The target is an Smr domain-containing protein from Burkholderiales, possibly a single domain of it: MLQALSDEIDVESLLDTDETLSFRRDTISLEVVRKLRRGHWSLQAQLDLHGLRRDGAREALGHFISDSARLGLRCVRVIHGKGHGSPGREPVLKGRVRRWLVQKQEVLAFVQARASDGGTGALIVLLNSP

The starting binder is a 122-residue nanobody (VHH): QVQLQESGGGLVQPGGSLRLSCSASGSEFRIYIMGWYRQALGKQRELVANIVSEGNTDYIDSVKGRFTISRDNAKNMVYLQMNSLKPEDTAVYFCNARGWDLLLDSNSGNYWGQGTQVTVSS

Computed backbone of the complex, before any changes:
């Protein structure tokens, strides 16, 4: 059963660092995060959310994470767009994608993408797949 | 992979109505974010409406209250009901599918139809 994502959950207590867009579960070492940041795992799928409004992006992301984990994917990219130059659309998603991802139990960690993989407009997400 | 085919365009008087249809074939339709975009002569292509699910739609301000996007996942169809049409709605209308993409092929998970012309003139 997919649990609906919420915008009202305070997720600040779940974040490990001062970085605005990185996260790891308590069971995930910093070394795993460094490997993720360096591209140790190949990207197997991606979802492009840029330009979507909050509710649509939330629903699409929830389905994407759940479906990717069911398919056994370990590493995926979420493109949310850069917060640059937009009159409020893309900046809204940038912060919210982080909040939504920490609510999914399938998500073990995520980091900001390298410049070659989307930079500040994308996250690289490590999944707990069966 | 999804292939998209639009229909329902045509010439209509101001104040009239048209219903655009988009037929999708290929992969599972329900996982795609579906949308309608339009491109007027000499202008950039712009979003008109998108739909993630029946209860999750979004519209640009200039069409709110006049246009309704809907989808039928059982028939792999997306519709754009356009009411109270104005000359400034004249454009080629494109169906779009955007979803997640397995990085095993050359597509970016962003698919377009060929377009259907809508002309609103007296």
């Amino acid at each position: 059963m997919l649990q609906a994502l919420s915008d009202e959950i305070d997720v600040e207590s779940l974040l490990d660092t001062d970085e605005t867009l990185s996260f790891r579960r308590d069971t995930i070492s910093l070394e795993v995060v460094r490997k993720l940041r360096r591209g140790h795992w190949s990207l197997q799928a991606q979802l492009d959310l840029h330009g979507l409004r909050r509710d649509g992006a939330r629903e699409a992301l929830g389905h994407f994470i759940s479906d990717s984990a069911r398919l056994g994917l370990r590493c995926v990219r979420v493109i949310h767009g850069k917060g640059h130059g937009s009159p409020g659309r893309e900046p809204v998603l940038k912060g919210r994608v982080r909040r939504w991802l920490v609510q999914k139990q399938e998500v073990l960690a995520f980091v900001q993408a390298r410049a070659s993989d989307g930079g500040t407009g994308a996250l690289i997400v490590l999944l707990n797949s069966p | 992979q999804v292939q998209l085919q639009e229909s329902g365009g045509g010439l209509v008087q101001p104040g009239g109505s048209l219903r655009l249809s988009c037929s999708a074939s290929g992969s599972e339709f329900r996982i795609y974010i579906m949308g309608w975009y339009r491109q007027a002569l000499g202008k950039q292509r712009e979003l008109v409406a998108n739909i993630v699910s029946e209860g999750n739609t979004d519209y640009i301000d200039s069409v709110k209250g006049r246009f309704t996007i809907s989808r039928d996942n059982a028939k792999n169809m997306v519709y754009l009901q356009m009411n109270s049409l104005k000359p400034e709605d004249t454009a080629v209308y494109f169906c779009n599918a955007r979803g997640w993409d397995l990085l095993l092929d050359s597509n970016s998970g962003n698919y377009w139809g060929q377009g259907t012309q809508v002309t609103v003139s007296s």

The site spans target strand residues Ala45 to Asp48 and Arg77, neighbouring loop residues including Leu43, Gln44, His50, Leu52, Arg53 and Leu73, and a helical face from Asp55 to Leu71. Numbering is sequential along each chain, not by an antibody scheme. All structures and outcomes here are computed, and none has been measured. Each trial makes substitutions in the working design, the best binder so far, and is compared with it.

Trial 1. Does D58N make binding tighter, looser or the same?

Prediction: Looser. This removes a negative charge from the binder's CDR2. Neither version settles into a reliable pose, so contacts cannot explain the loss. The starting sequence remains the working design.

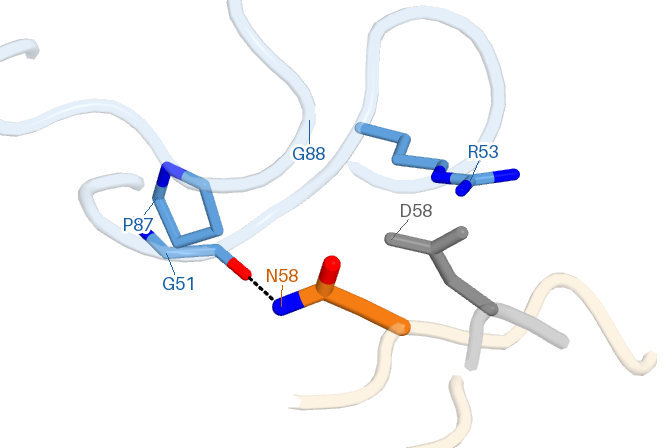
D58N near target Gly51, Arg53, Pro87 and Gly88, with the old side chain gray, the new one orange and target residues blue. Here and below, any dashes link polar atoms that lie close in one sampled model; the description keeps to bonds found in a majority of the models.

Trial 2. Does D58L+L103M retain, exceed or fall short of the working design's binding?

Prediction: It falls short. Leucine replaces the CDR2 acid, and a flexible methionine enters CDR3. The placement is still too uncertain to interpret, and both substitutions are dropped.

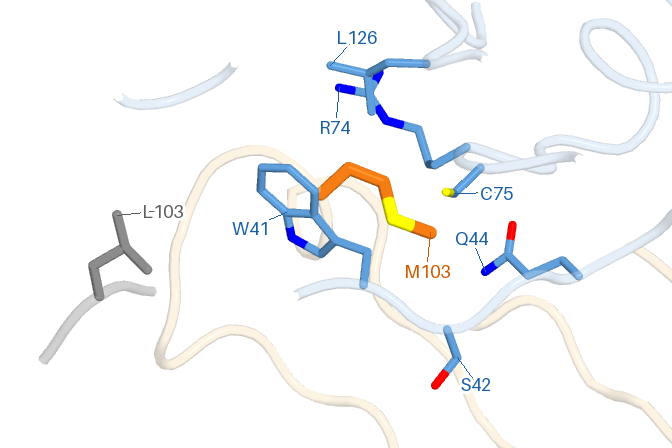
L103M near target Trp41, Ser42, Gln44 and Arg74, with the old binder laid onto the new pose.

Trial 3. Does N56S+W100V+L103Q reduce the binder's hold?

Prediction: Yes, the hold is reduced. CDR2 gets a smaller polar residue, while CDR3 gives up an aromatic ring and a hydrophobic leucine. With no dependable pose, the cause is unclear. None is kept.

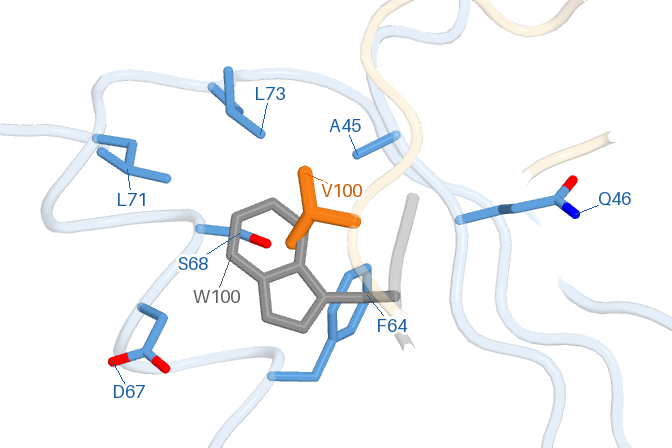
W100V near target Ala45, Phe64, Asp67 and Leu71.

Trial 4. What effect is D101V expected to have?

Prediction: It enhances binding and is carried forward. A credible pose now appears, with binder Val101 in CDR3 hydrogen bonded backbone to backbone with target Gln46. Valine favors an extended chain more than aspartate does, which may help the loop lie along the target strand.

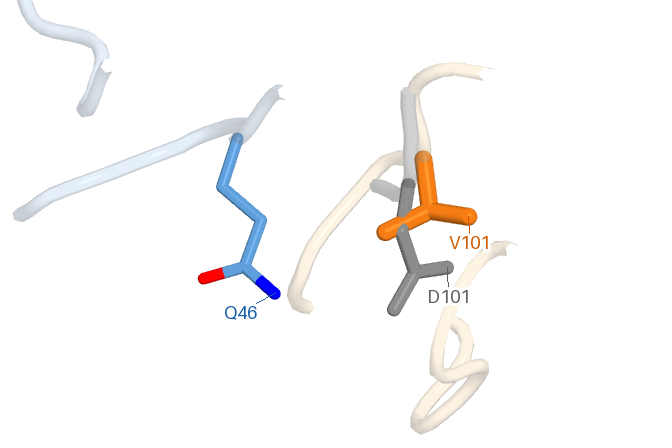
D101V beside target Gln46.

Trial 5. What is the verdict on I33K+S53N?

Prediction: Much looser, so both are discarded. Binder Ile33 in CDR1 rested against target Leu52, and binder Ser53 in CDR2 only grazed target Glu59. The variant has no reliable pose. Placing a charge against leucine is a plausible cause, though the substitutions are not separated.

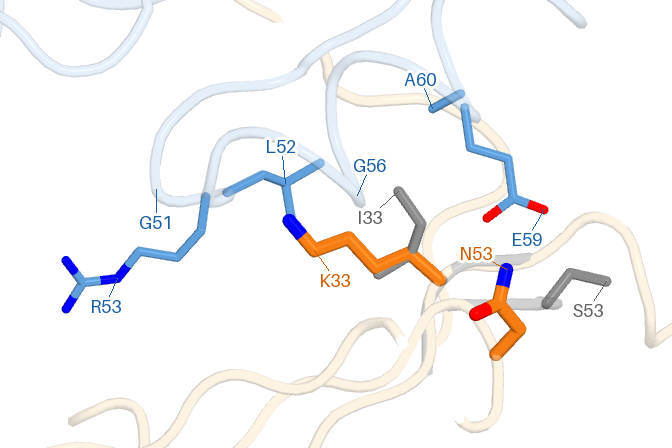
I33K+S53N near target Leu52, Gly56, Glu59 and Ala60, with the variant laid onto the earlier design's pose.

Trial 6. How does M34L+V52T+E54D compare with the working design?

Prediction: It exceeds it, and all three are kept. In CDR2, binder Val52 lay against target Gly56 and Glu59. Threonine has a similar shape but offers a hydroxyl, and it hydrogen bonds to Glu59. Binder Asp54 keeps its predecessor's backbone hydrogen bond to Glu59, along with the like-charge proximity. Binder position 34 makes no lasting contact.

The pose also shifts. Binder Tyr32 gains target Leu47, Ala60 and His63, binder Trp100 leaves target Leu47 and Asp67, and binder Asn56 leaves target Asp55. The threonine's bond may contribute, but the credit belongs to the set.

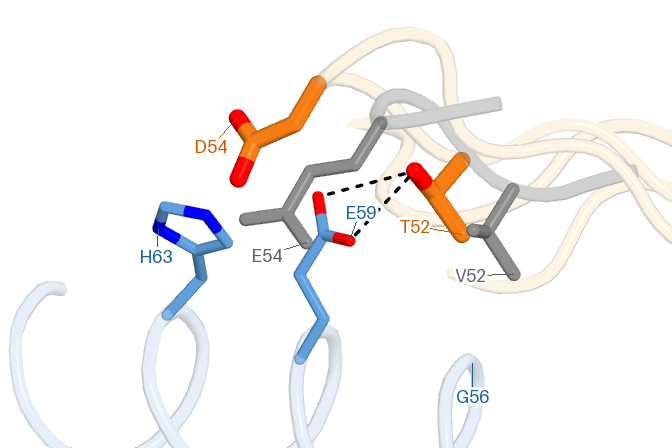
E54D and V52T near target Gly56, Glu59 and His63.

Trial 7. Does Y32F+S53K+N56I weaken the hold?

Prediction: No, it becomes firmer, and all three are carried forward. Binder Tyr32 in CDR1 touched target Leu47, Ala60, His63 and Phe64 and hydrogen bonded to Asp67. Phenylalanine, lacking the hydroxyl, sits against Leu47, Leu52 and Ala60, a nonpolar patch that should suit it. Binder Lys53 makes a backbone hydrogen bond to target Glu59, which serine only brushed. Binder Ile56 trades asparagine's bond to Glu59 for packing against target Asp55.

As the pose moves, binder Trp100 regains target Leu47, while binder Arg98 loses a salt bridge to target Asp48. Better nonpolar fit may outweigh the lost polar contacts.

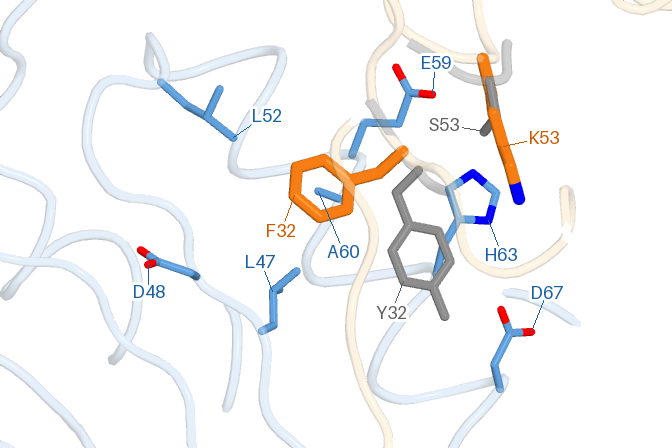
Y32F and S53K near target Leu47, Leu52, Glu59, Ala60, His63 and Asp67.

Trial 8. What should F32Q+L102Q+L103I do to binding?

Prediction: Diminish it greatly, so the set is dropped. Binder Gln32 abandons the patch that phenylalanine covered. Binder Leu103 lay along target Leu43 to Gln46, with a backbone bond to Gln44, whereas isoleucine only skims the area. Binder Gln102 exchanges leucine's contact with target Leu73 for hydrogen bonds to target Gln46. The pose shifts, breaking the salt bridge between binder Asp58 and target Arg53. The new polar bonds apparently cannot repay these losses.

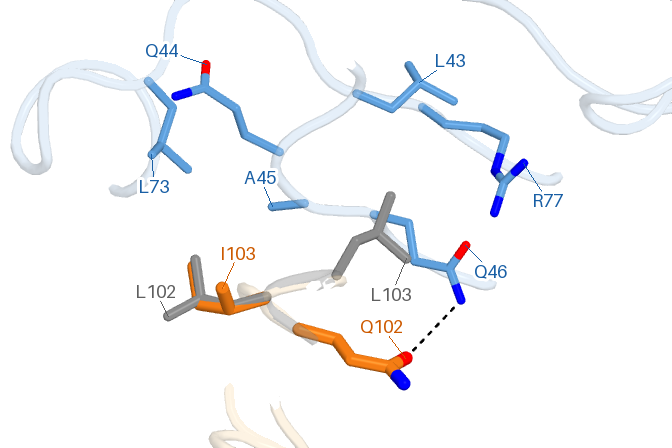
L103I and L102Q near target Leu43, Gln44, Ala45, Gln46 and Leu73.

Trial 9. Is binding tighter, looser or the same with I56V+D58K+L102H?

Prediction: Much looser, and none is kept. Binder Ile56 touched target Asp55, binder Asp58 paired with target Arg53, and binder Leu102 touched target Leu73. The variant cannot be placed reliably. Lysine facing arginine would turn attraction into repulsion, a likely but unisolated cause.

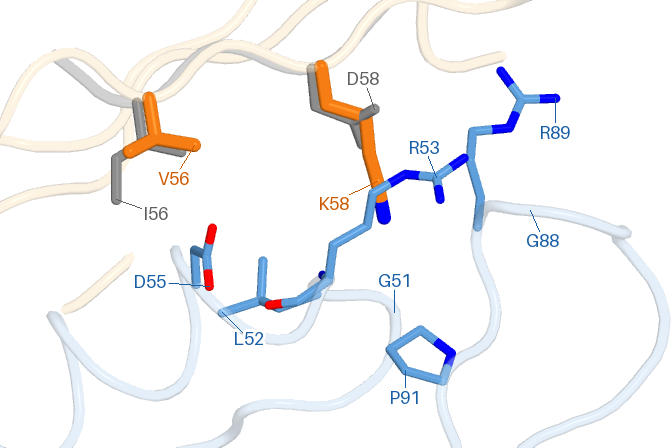
I56V and D58K near target Leu52, Arg53 and Asp55, with the variant laid onto the earlier design's pose.

Trial 10. Does K53G+Y59R+V101P match, exceed or fall short of the working design?

Prediction: It falls far short and is discarded. Binder Pro101 loses the backbone bond to target Gln46, perhaps because proline has no amide hydrogen and restricts the chain. Binder Gly53 loses the bond to target Glu59. Binder Arg59 grazes target Arg53, where tyrosine made no lasting contact. The pose shifts, and binder Trp100 slips off target Ala45 and Leu71.

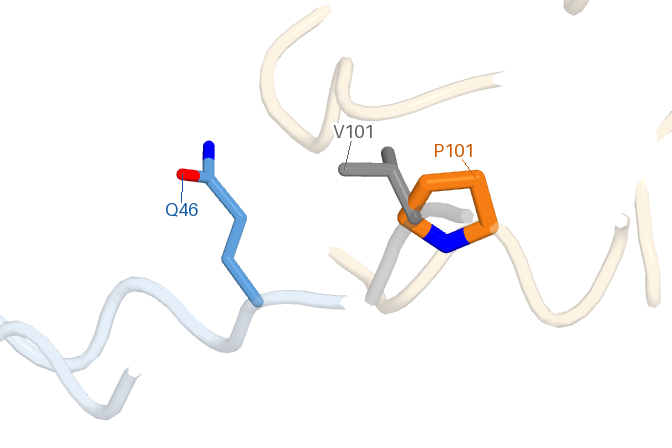
V101P beside target Gln46.

Trial 11. Does E28T+D105E reduce the hold?

Prediction: No, it becomes firmer, and both are kept. One removes a CDR1 charge and the other lengthens a CDR3 acid. Neither position touches the target consistently before or after, so contacts do not explain the gain.

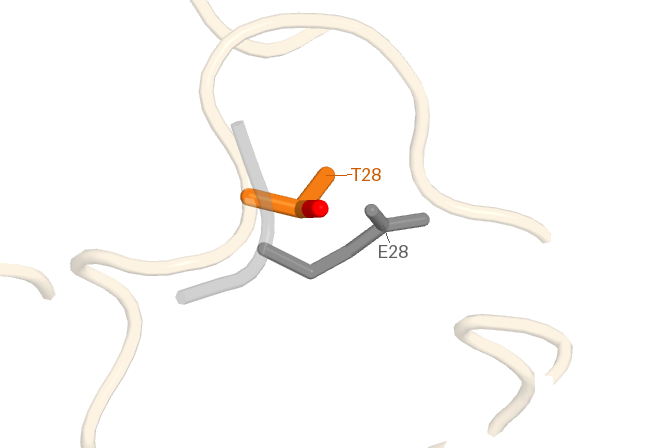
E28T, with no target residue close enough to be drawn.

Trial 12. What is the expected effect of F29S+D54R+S106G?

Prediction: Little or none, so the working design stays. Binder Arg54 keeps the backbone bond and packing with target Glu59. It removes the like-charge pairing but loses aspartate's hydrogen bond to target His63, changes that may cancel. Binder Ser29 gives up only phenylalanine's faint contact with target Asp67 and Leu71, and binder position 106 stays clear of the interface.

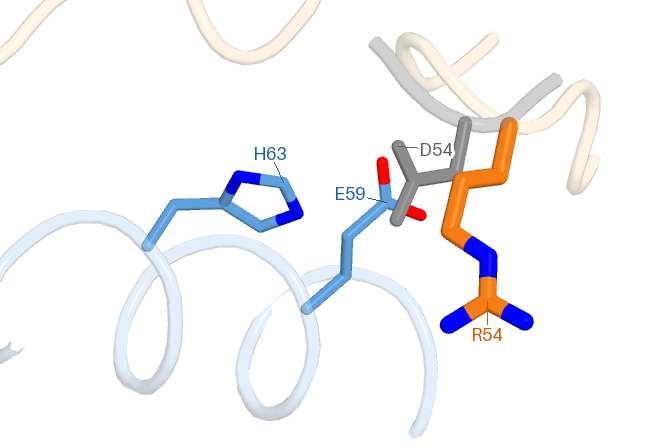
D54R near target Glu59 and His63.

Trial 13. What is the verdict on T52M+L102Y?

Prediction: Much looser, and both are dropped. Binder Met52 lies against target Gly56 and has no hydroxyl to sustain threonine's bond to target Glu59. Binder Tyr102 touches target Leu73 as leucine did. The missing bond is the more visible explanation, although tyrosine's bulk could also matter.

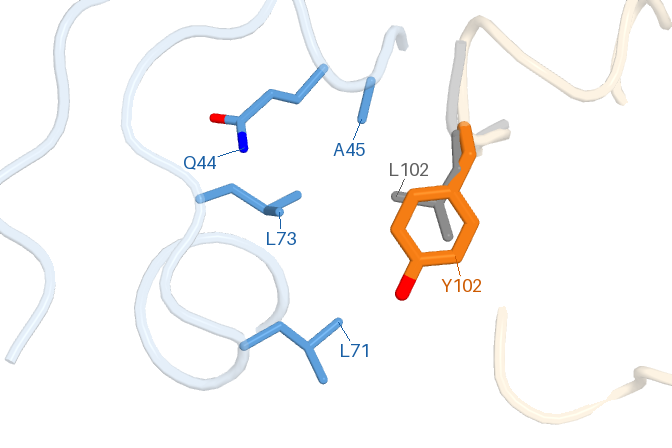
L102Y near target Gln44, Ala45, Leu71 and Leu73.

Trial 14. How does I33L+G99Q measure up to the working design?

Prediction: It exceeds it, and both are carried forward. Binder Leu33 preserves the nonpolar contact with target Leu52. Binder Gln99, like glycine, makes no lasting contact. Nearby, binder Arg98 gains a hydrogen bond to target His50, while binder Trp100, Val101 and Leu102 lose packing against target Asp67, Gln46 and Leu73, respectively. An adjustment of CDR3 may be responsible, but neither substitution is tested alone.

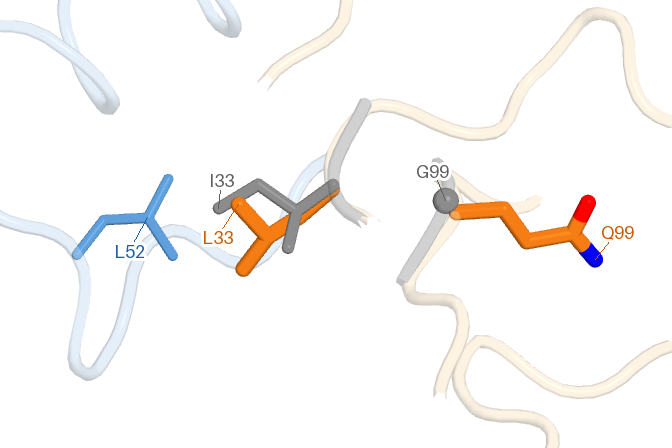
I33L and G99Q, with target Leu52.

Trial 15. Does K53S+D58N+V101S loosen the hold?

Prediction: Yes, greatly, so none is kept. Binder Ser53 loses the backbone bond to target Glu59. Binder Asn58 still touches target Arg53 but, being neutral, cannot form the salt bridge. Binder Ser101 retains the backbone bond to target Gln46, so that bond does not require valine. The visible losses lie in CDR2.

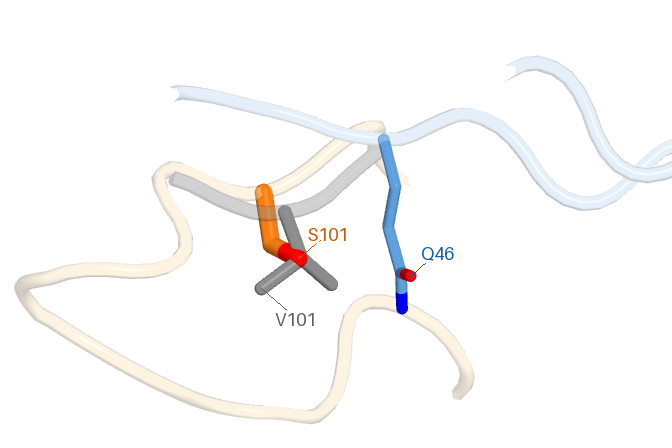
V101S beside target Gln46.

Trial 16. What effect should T52P+G55A+L102M have?

Prediction: It diminishes binding and is dropped. Binder Pro52 rests on target Gly56 without threonine's bond to Glu59. Binder Ala55, where glycine made no lasting contact, touches target Asp55 and bonds to Glu59 through its backbone. Binder Met102 sits more fully against target Leu73. However, binder Asp54 loses its bond to target His63 and binder Ile56 leaves target Asp55, suggesting that the CDR2 rearrangement costs more than it returns.

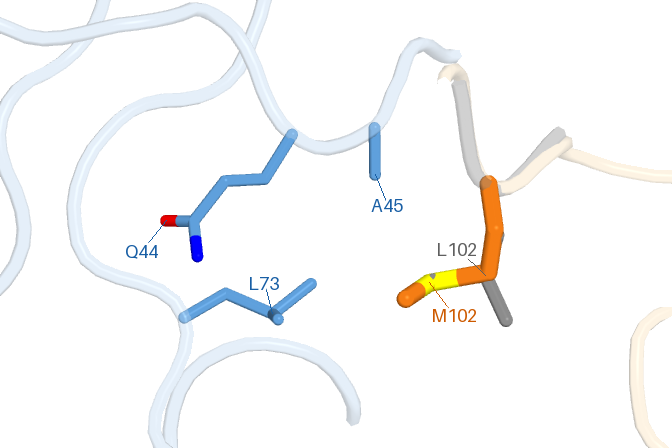
L102M near target Gln44, Ala45 and Leu73.

Trial 17. Is binding tighter, looser or the same with T52A+W100F+L103F?

Prediction: Much looser, and the set is discarded. Binder Ala52 no longer reaches target Glu59, and binder Lys53 and Asp54 lose their backbone bonds to it. Binder Trp100 covered target Ala45, Leu47, Phe64 and Leu71, but the smaller phenylalanine reaches only Leu47 and Phe64. Binder Phe103 preserves leucine's contacts, so the changes at 52 and 100 are the likelier causes.

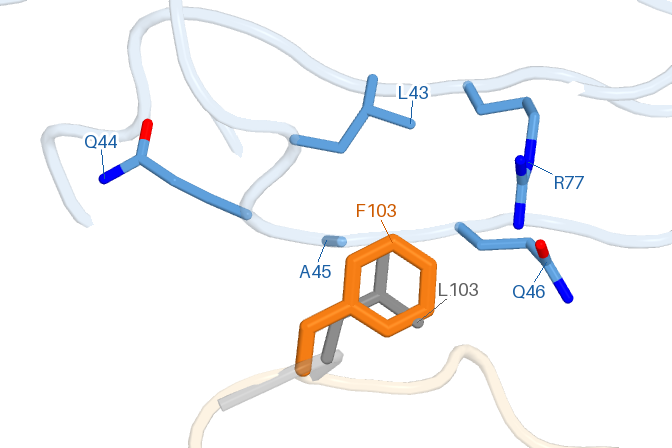
L103F near target Leu43, Gln44, Ala45, Gln46 and Arg77.

The best design overall comes from trial 14 and carries E28T+Y32F+I33L+M34L+V52T+S53K+E54D+N56I+G99Q+D101V+D105E. It is predicted to bind far better than the start, with a confidently modelled interface: QVQLQESGGGLVQPGGSLRLSCSASGSTFRIFLLGWYRQALGKQRELVANITKDGITDYIDSVKGRFTISRDNAKNMVYLQMNSLKPEDTAVYFCNARQWVLLLESNSGNYWGQGTQVTVSS

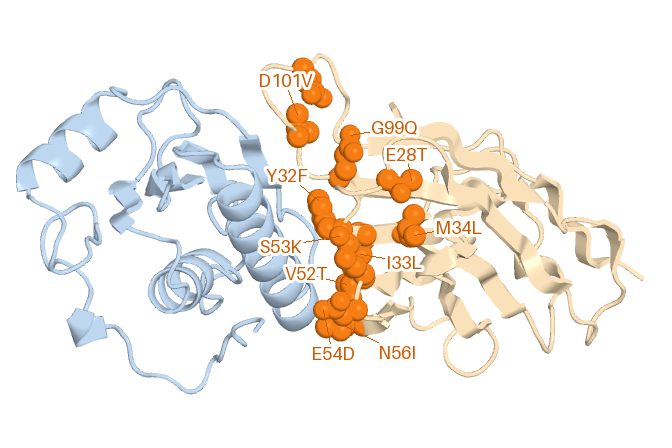
The whole final complex, with the target pale blue, the binder pale orange and side chains that differ from the start as orange spheres.

For this target, the predictions favor nonpolar cover of the surface between strand and helix. That means a phenylalanine at binder 32 against target Leu47, Leu52 and Ala60, an aliphatic residue at binder 33 against Leu52, and a large tryptophan at binder 100 spanning target Ala45, Leu47, Phe64 and Leu71. Along the strand, they favor valine at binder 101 and leucine at 103, making backbone bonds to target Gln46 and Gln44, with binder Arg98 bonding to target Asp48 and His50.

In CDR2, they favor a small hydroxyl-bearing threonine at 52 for target Glu59, supported by backbone bonds from binder Lys53 and Asp54, though 54 appears to tolerate either charge. Binder Ile56 rests on target Asp55, and an acid at binder 58 pairs with target Arg53.

The predictions argue against polar or charged residues at binder 32 and 33, losing the hydroxyl at 52, neutralizing or reversing the charge at 58, shrinking 100, and placing aspartate or proline at 101. Most of these cautions are inferences from combined substitutions, as only D58N and D101V are tested alone.